# Exploring a minibinder's interface with a Pseudomonas DUF3757 protein

The target is a DUF3757 domain-containing protein from Pseudomonas, possibly just one domain of it. Its site consists mostly of strands and is rich in acidic side chains.

Target sequence: MQKTLAASLAILTLALMGHAYGQDPVTIATCPAKDTITQEQMSDGGYSYKASGPAGGTWTGENEAATADYLQAVTFTSATYKDSTKAVICDYEGSGDAGIRLVLKAFQNWQAAQGTDWNGSSCENSVVNQCAFAYSTLAPAQ

Starting minibinder, 63 residues: PTQREYNDRFAARRAGVPTEELEAMLAHDEEKLRRGRRRKYGYYRQEAQRARVELRRRAAAAQ

Backbone model:
């Protein structure tokens, strides 16, 4: 009976160590690739932009000064994490005044993905995968 | 459209944005401008100005 209790304690110890390894998995995400962004002309001029985001979220943004050709003219240039809103900001820049910004907020437990160009909360790269990040969940929209 | 008509439309589109979101957008745009990579790039300057105008309006209204 004593030897079976020792085996039970070892199982419990392994379960605790397994629990530390078995914490909820993080999800890897990126800013949307440019060719997944859709645009819609706004009633007062300019364009709104959206793309499907992780966890059923939506990347959104607007540029009141945009023309229809801005979306084709821009390239991804940076991602930024803002802890105050728990948002990721995706910037796409072209020549002149061409610019698009998409935002998705409420990323819980955001971290830079390993092997990326993140420097703290800022990532400057033309390739969205080089600005990949991890998060645990996307909080419900309010 | 005239400059006044642009300013009025841009201000109206910011009126419904939560204050903390405007503050985050402004800080982001100011950081982009501070880095100097797009000092003449009107996009970040315009976005920062739009956020500043609305935030100042809210601060004045809270007095």
């Amino acid at each position: 009976m004593q030897k079976t209790l020792a085996a039970s304690l070892a199982i419990l110890t392994l379960a605790l160590m397994g629990h530390a390894y078995g914490q909820d998995p993080v999800t890897i995400a990126t800013c949307p690739a440019k060719d997944t962004i859709t645009q819609e002309q706004m009633s007062d001029g300019g364009y709104s932009y959206k793309a499907s985001g992780p966890a059923g979220g939506t990347w959104t943004g607007e540029n009141e000064a945009a023309t229809a050709d801005y979306l084709q003219a821009v390239t991804f240039t940076s991602a930024t994490y803002k802890d105050s809103t728990k948002a990721v900001i995706c910037d796409y820049e072209g020549s002149g005044d061409a610019g698009i910004r998409l935002v998705l907020k409420a990323f819980q437990n955001w971290q830079a993905a390993q092997g990326t160009d993140w420097n703290g909360s800022s990532c400057e790269n033309s390739v969205v995968n080089q600005c990949a990040f991890a998060y645990s969940t996307l909080a419900p929209a309010q | 459209p005239t400059q006044r008509e642009y300013n009025d439309r841009f201000a109206a589109r910011r009126a419904g944005v939560p204050t903390e979101e405007l503050e985050a957008m402004l800080a982001h745009d100011e950081e982009k401008l501070r880095r100097g990579r797009r000092r003449k790039y009107g996009y970040y300057r315009q976005e920062a100005q739009r956020a500043r105008v609305e935030l100042r309006r809210r601060a004045a209204a809270a007095q």

Binder helix 1 faces target D44 and E64, helix 2 crosses target T80, I89 and D91, and helix 3 meets target E93, G99 and R101. All structures and effects of edits here come from computational prediction, not measurement.

Each variant is made from the current lead, the best design so far, and compared with it. Residues belong to the binder unless marked as the target's.

## Helix 1 and the loop before helix 3

Is predicted binding preserved, improved, or reduced following F10S?

Result: Greatly reduced. F10 rests against target E64, and with serine the binder has no reliable placement. Losing the ring's broad surface may leave this interface too little support.

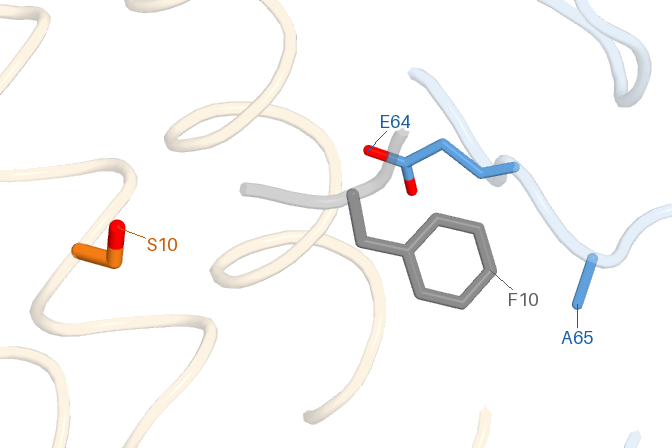
F10S overlaid on the earlier pose near target E64 and A65, with the old side chain gray, the new one orange and target residues blue. Each close-up shows one of several predicted models, with close polar atoms joined by dashes; a bond that most other predictions lack is treated as absent in the text.

Is F10S+K40V a gain, a loss, or neutral for predicted binding?

Result: Gain. Loop residue K40 has no stable partner, whereas V40 nestles against target E93, G94, S95 and A98. S10 now hydrogen-bonds to target E64, and R39 to the backbone of target G94. Since F10S alone fails, K40V makes the difference, perhaps because compact valine lets the loop settle closer. This variant becomes the current lead.

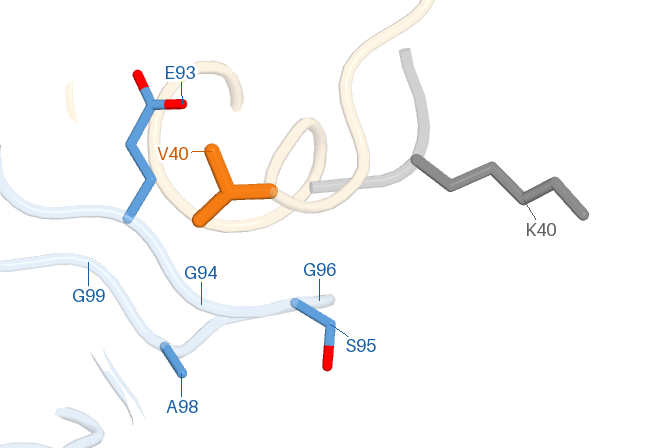
K40V near target E93, G94, S95 and A98, with the old binder overlaid on the new pose.

## Helix 3 and its neighbours

Does Q46K strengthen the binder's modelled hold on the target?

Result: No, predicted binding gets much weaker. Q46 makes no consistent target contact, and the lysine variant cannot be placed with confidence, so contacts do not explain the drop.

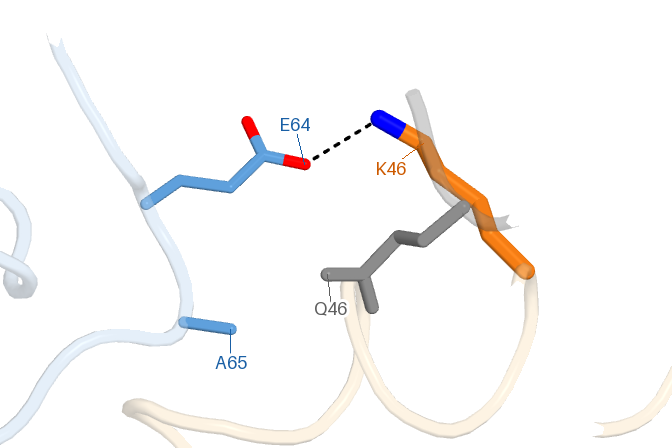
Q46K near target E64 and A65.

Is Y41L+Q46K expected to bind more tightly than the current lead?

Result: No; predicted binding is far weaker. Y41, early in helix 3, only grazes target G96. Leucine there does not rescue Q46K, and the binding arrangement remains uncertain.

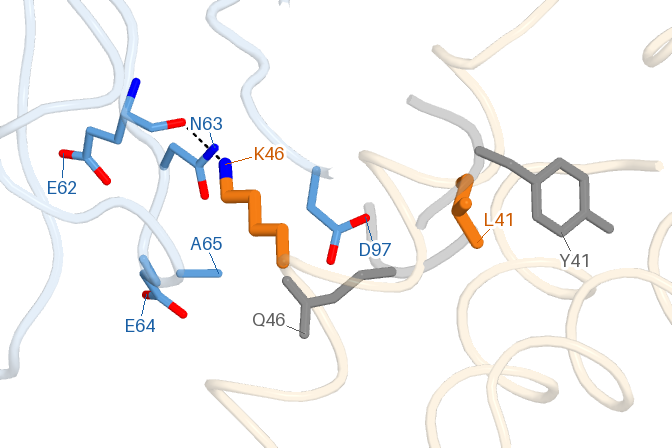
Y41L+Q46K near target N63, E64, A65 and D97.

Does Y41L+E47P preserve, improve, or reduce computed binding?

Result: It reduces it sharply. Besides losing the Y41 ring, the binder loses E47, which forms a salt bridge with target R101 but lies near the like-charged target E64. No dependable complex emerges, and this pair cannot tell us which edit is responsible.

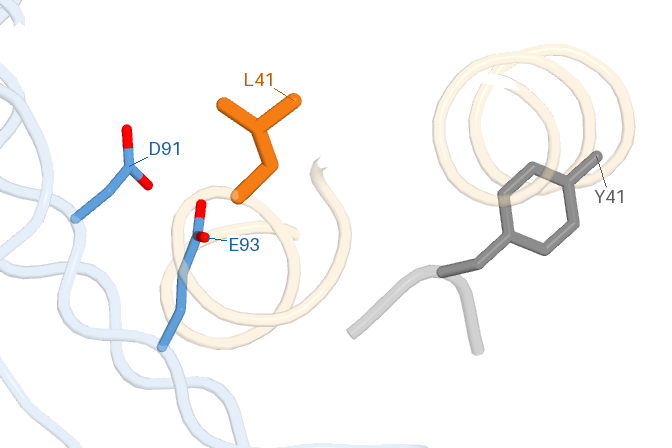
Y41L overlaid on the earlier pose, with target D91 and E93.

Would you label R13M+V40H a predicted gain, loss, or neutral change?

Result: Loss. R13 in helix 1 forms salt bridges with target D44, E62 and E64, while uncharged methionine merely leans on the latter two. H40 hydrogen-bonds to target E93 and G94 but gives up valine's packing against target S95 and A98, and R39 lets go of target G94. Either edit could account for the decline.

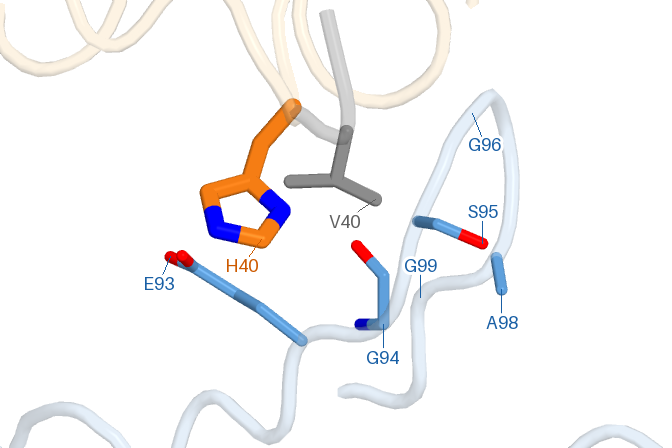
V40H near target E93, G94, S95 and A98.

Does R14E+Y43E strengthen the predicted grip on the target?

Result: No, modelled binding weakens greatly. R14 pairs with target E64, and Y43 lies against target N63, D97 and G99. With glutamate at both positions, no clear binding mode remains, plausibly because the nearby target acids repel the new charges.

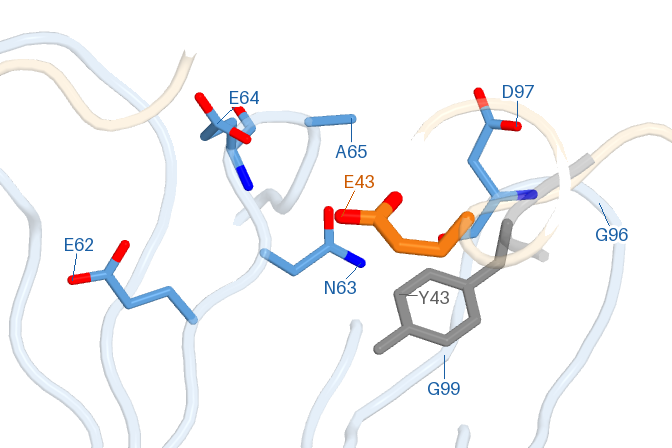
Y43E overlaid on the earlier pose near target N63, G96, D97 and G99.

Does E47P alone bind more tightly than the current lead in the prediction?

Result: No; expected binding is much weaker. Proline cannot keep the salt bridge to target R101 and may distort helix 3. In this sequence, it leaves the binder without a convincing position.

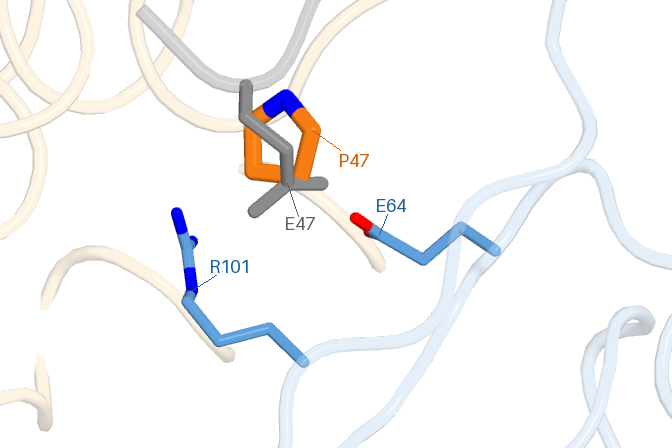
E47P overlaid on the earlier pose near target E64 and R101.

Is modelled binding preserved, improved, or reduced by Y41L alone?

Result: Greatly reduced. The leucine variant has no trustworthy placement. Tyrosine's faint contact with target G96 hardly explains this, so its ring may instead support the binder's own shape.

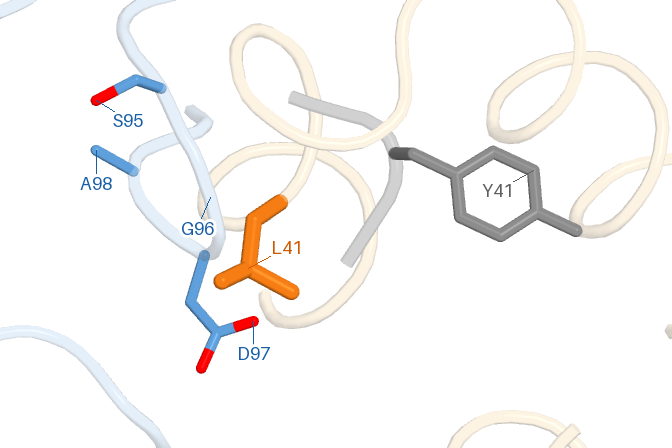
Y41L overlaid on the earlier pose near target S95, G96, D97 and A98.

Does A24D+V40K count as a gain, a loss, or neutral for computed binding?

Result: A large loss. A24 in helix 2 lightly brushes target K82, S84 and T85, while V40 fits against target E93 through S95. The variant does not dock reliably. It restores the unfavorable pairing of S10 with K40, so the aspartate need not be to blame.

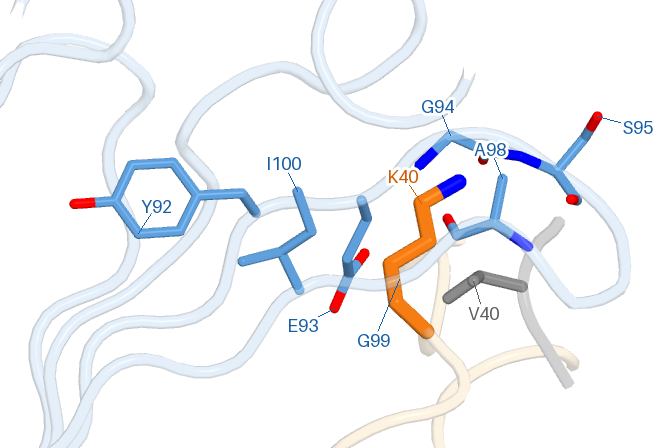
V40K overlaid on the earlier pose near target E93, G94, S95 and A98.

Does R14Y+E47R give a stronger predicted hold?

Result: No, computed binding gets far weaker. The edits remove the charge pairs of R14 with target E64 and E47 with target R101, and the complex becomes uncertain. R47 may also repel target R101, though neither edit is tested separately.

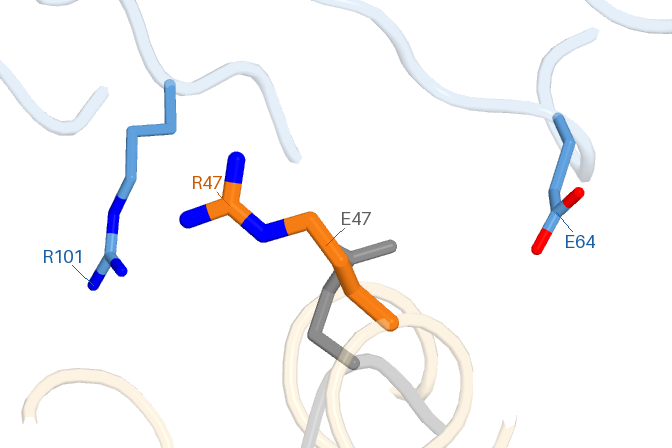
E47R near target E64 and R101.

Is E47P+R50A predicted to bind more tightly than the current lead?

Result: Yes, modelled binding is tighter. P47 only skims target R101, and A50 gives up arginine's salt bridge to target E64. K32 also loses its bridge to target D91, but Y43 leaves target N63 to hydrogen-bond with target D91 and the backbone of target I100.

Since E47P alone fails, R50A is what makes the proline acceptable. Perhaps releasing both charged tethers lets helix 3 reseat. This variant becomes the current lead, keeping F10S+K40V.

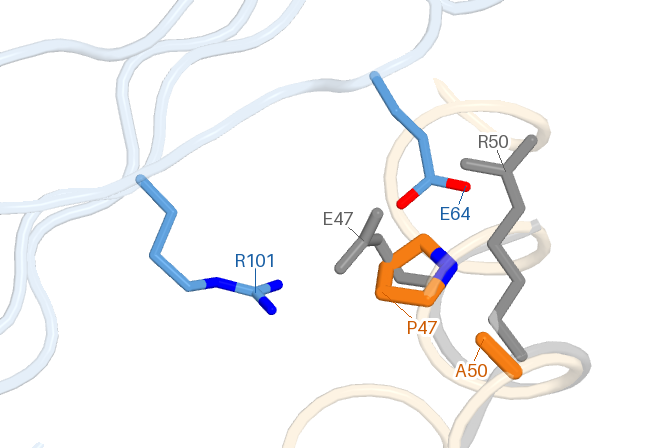
E47P+R50A near target E64 and R101.

On this new lead, is predicted binding preserved, improved, or reduced following Y41L?

Result: Sharply reduced. Y41 grazes target G96, while L41 finds no lasting partner. Packing also disappears between M25 and target R101, R39 and target S95, and V40 and target G94, again suggesting that tyrosine helps position other residues.

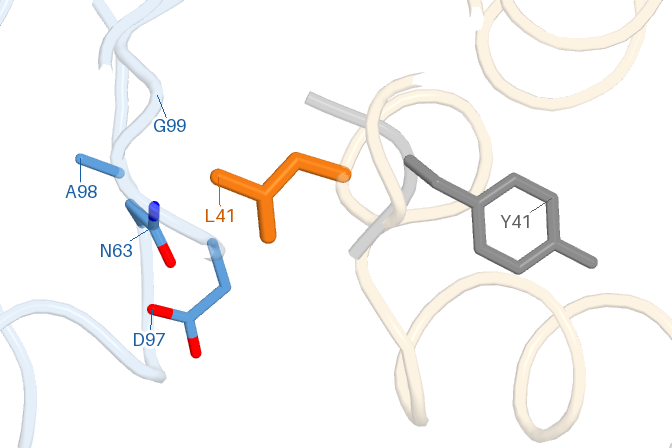
Y41L near target N63, D97, A98 and G99, with the old binder overlaid on the new pose.

## From helix 2 through the loop to helix 3

Is E21V+A24S a gain, a loss, or neutral for expected binding?

Result: A large loss. Valine cannot replace the salt bridge from E21 to target K105, and serine adds a hydroxyl near target K82, S84 and T85. The binder's position becomes unclear. The missing bridge is a plausible cause, but the edits are not separated.

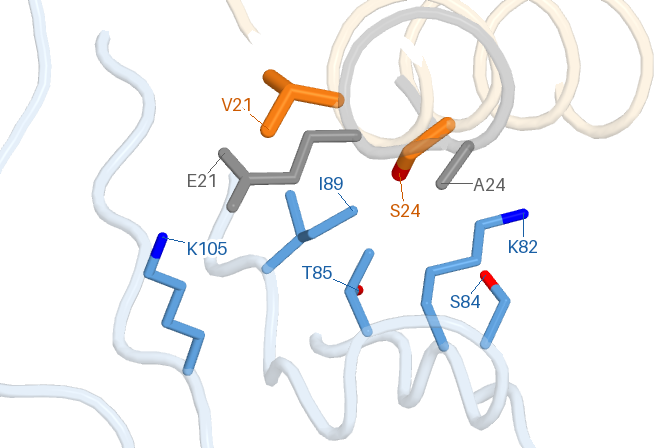
E21V+A24S overlaid on the earlier pose near target K82, S84, T85 and K105.

Does R37Y strengthen the modelled hold on the target?

Result: No, predicted binding gets much weaker. Loop residue R37 forms a salt bridge with target E93. Tyrosine lacks that positive charge, which may be why no well-defined complex appears.

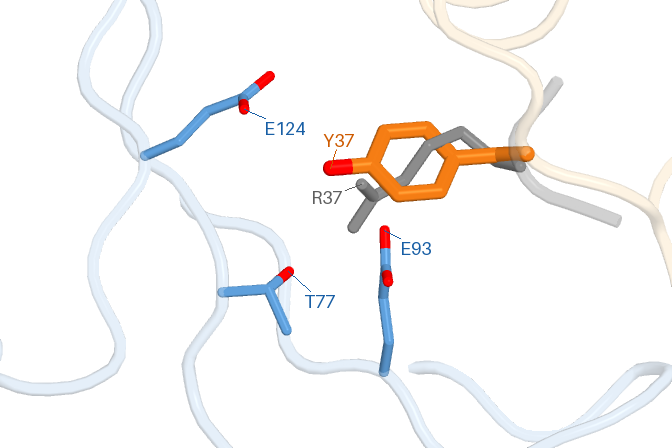
R37Y overlaid on the earlier pose near target T77, E93 and E124.

Is K32M expected to bind more tightly than the current lead?

Result: No; computed binding is far weaker. K32 hydrogen-bonds to target S78, whereas methionine makes only glancing contact with target S78, T80, D91 and R101. H28, R35 and R37 gain contacts, but M25 loses its packing against target I89 and R101. This polar patch seems to prefer a hydrogen-bond donor.

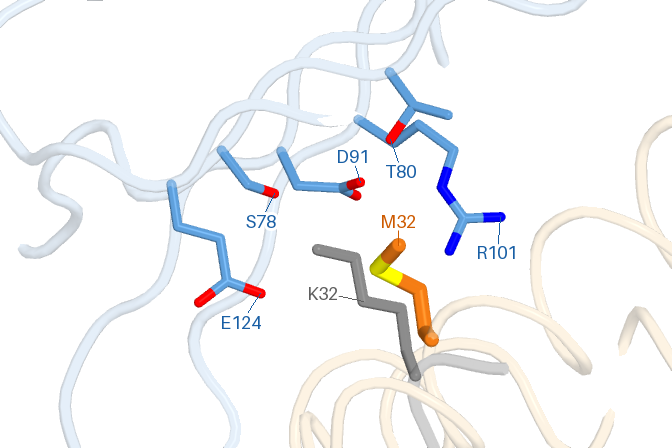
K32M near target S78, T80, D91 and R101.

With P47 and A50 in place, does Q46K preserve, improve, or reduce predicted binding?

Result: It improves it. Q46 scarcely reaches target A65, but K46 lies against target D97 and forms a salt bridge with it. Y6 gains a hydrogen bond to target E64 as S10 loses one. The same edit fails without E47P+R50A, suggesting that those edits bring lysine within reach of its acidic partner. Q46K is kept.

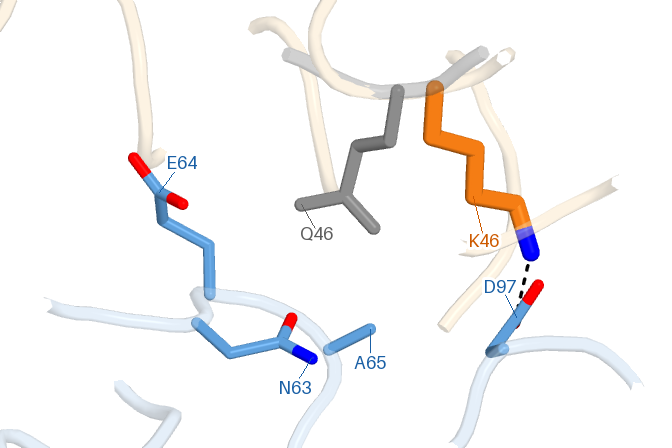
Q46K near target N63, E64, A65 and D97.

## The whole interface

The best design overall carries F10S+K40V+Q46K+E47P+R50A. It is predicted to bind far better than the starting design, and its interface is modelled with confidence.

Final sequence: PTQREYNDRSAARRAGVPTEELEAMLAHDEEKLRRGRRRVYGYYRKPAQAARVELRRRAAAAQ

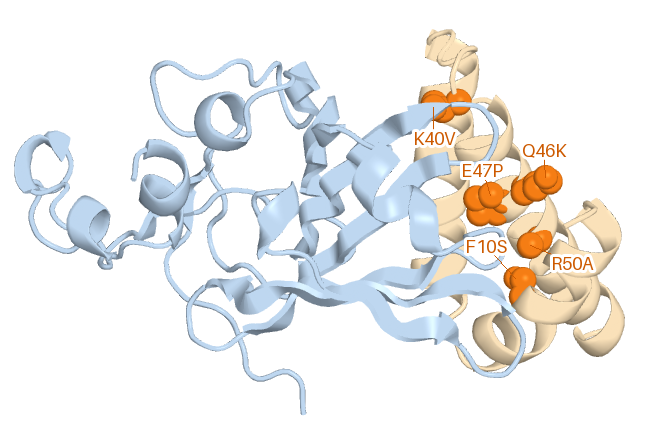
The final complex, with the target pale blue, the binder pale orange and side chains that differ from the start as orange spheres.

The predictions favor positive side chains facing the target's acids: R13 at target D44 and E62, R14 at target E64, R37 at target E93, and K46 at target D97. Along helix 2, they favor a hydrogen-bond donor at position 32 for target S78 and an acid at 21 for target K105. The evidence for positions 13, 14 and 21 comes only from paired edits.

Around the target stretch from D91 to R101, they favor compact valine at position 40, tyrosine at 41 despite its minimal contact, and tyrosine at 43, which both packs and hydrogen-bonds, though it too is changed only in a pair.

They argue against leucine at 41, methionine at 32, tyrosine at 37 and new acids facing acidic patches. They also argue against separating edits that work together: S10 is favored with V40, P47 with A50, and K46 only once P47 and A50 are present.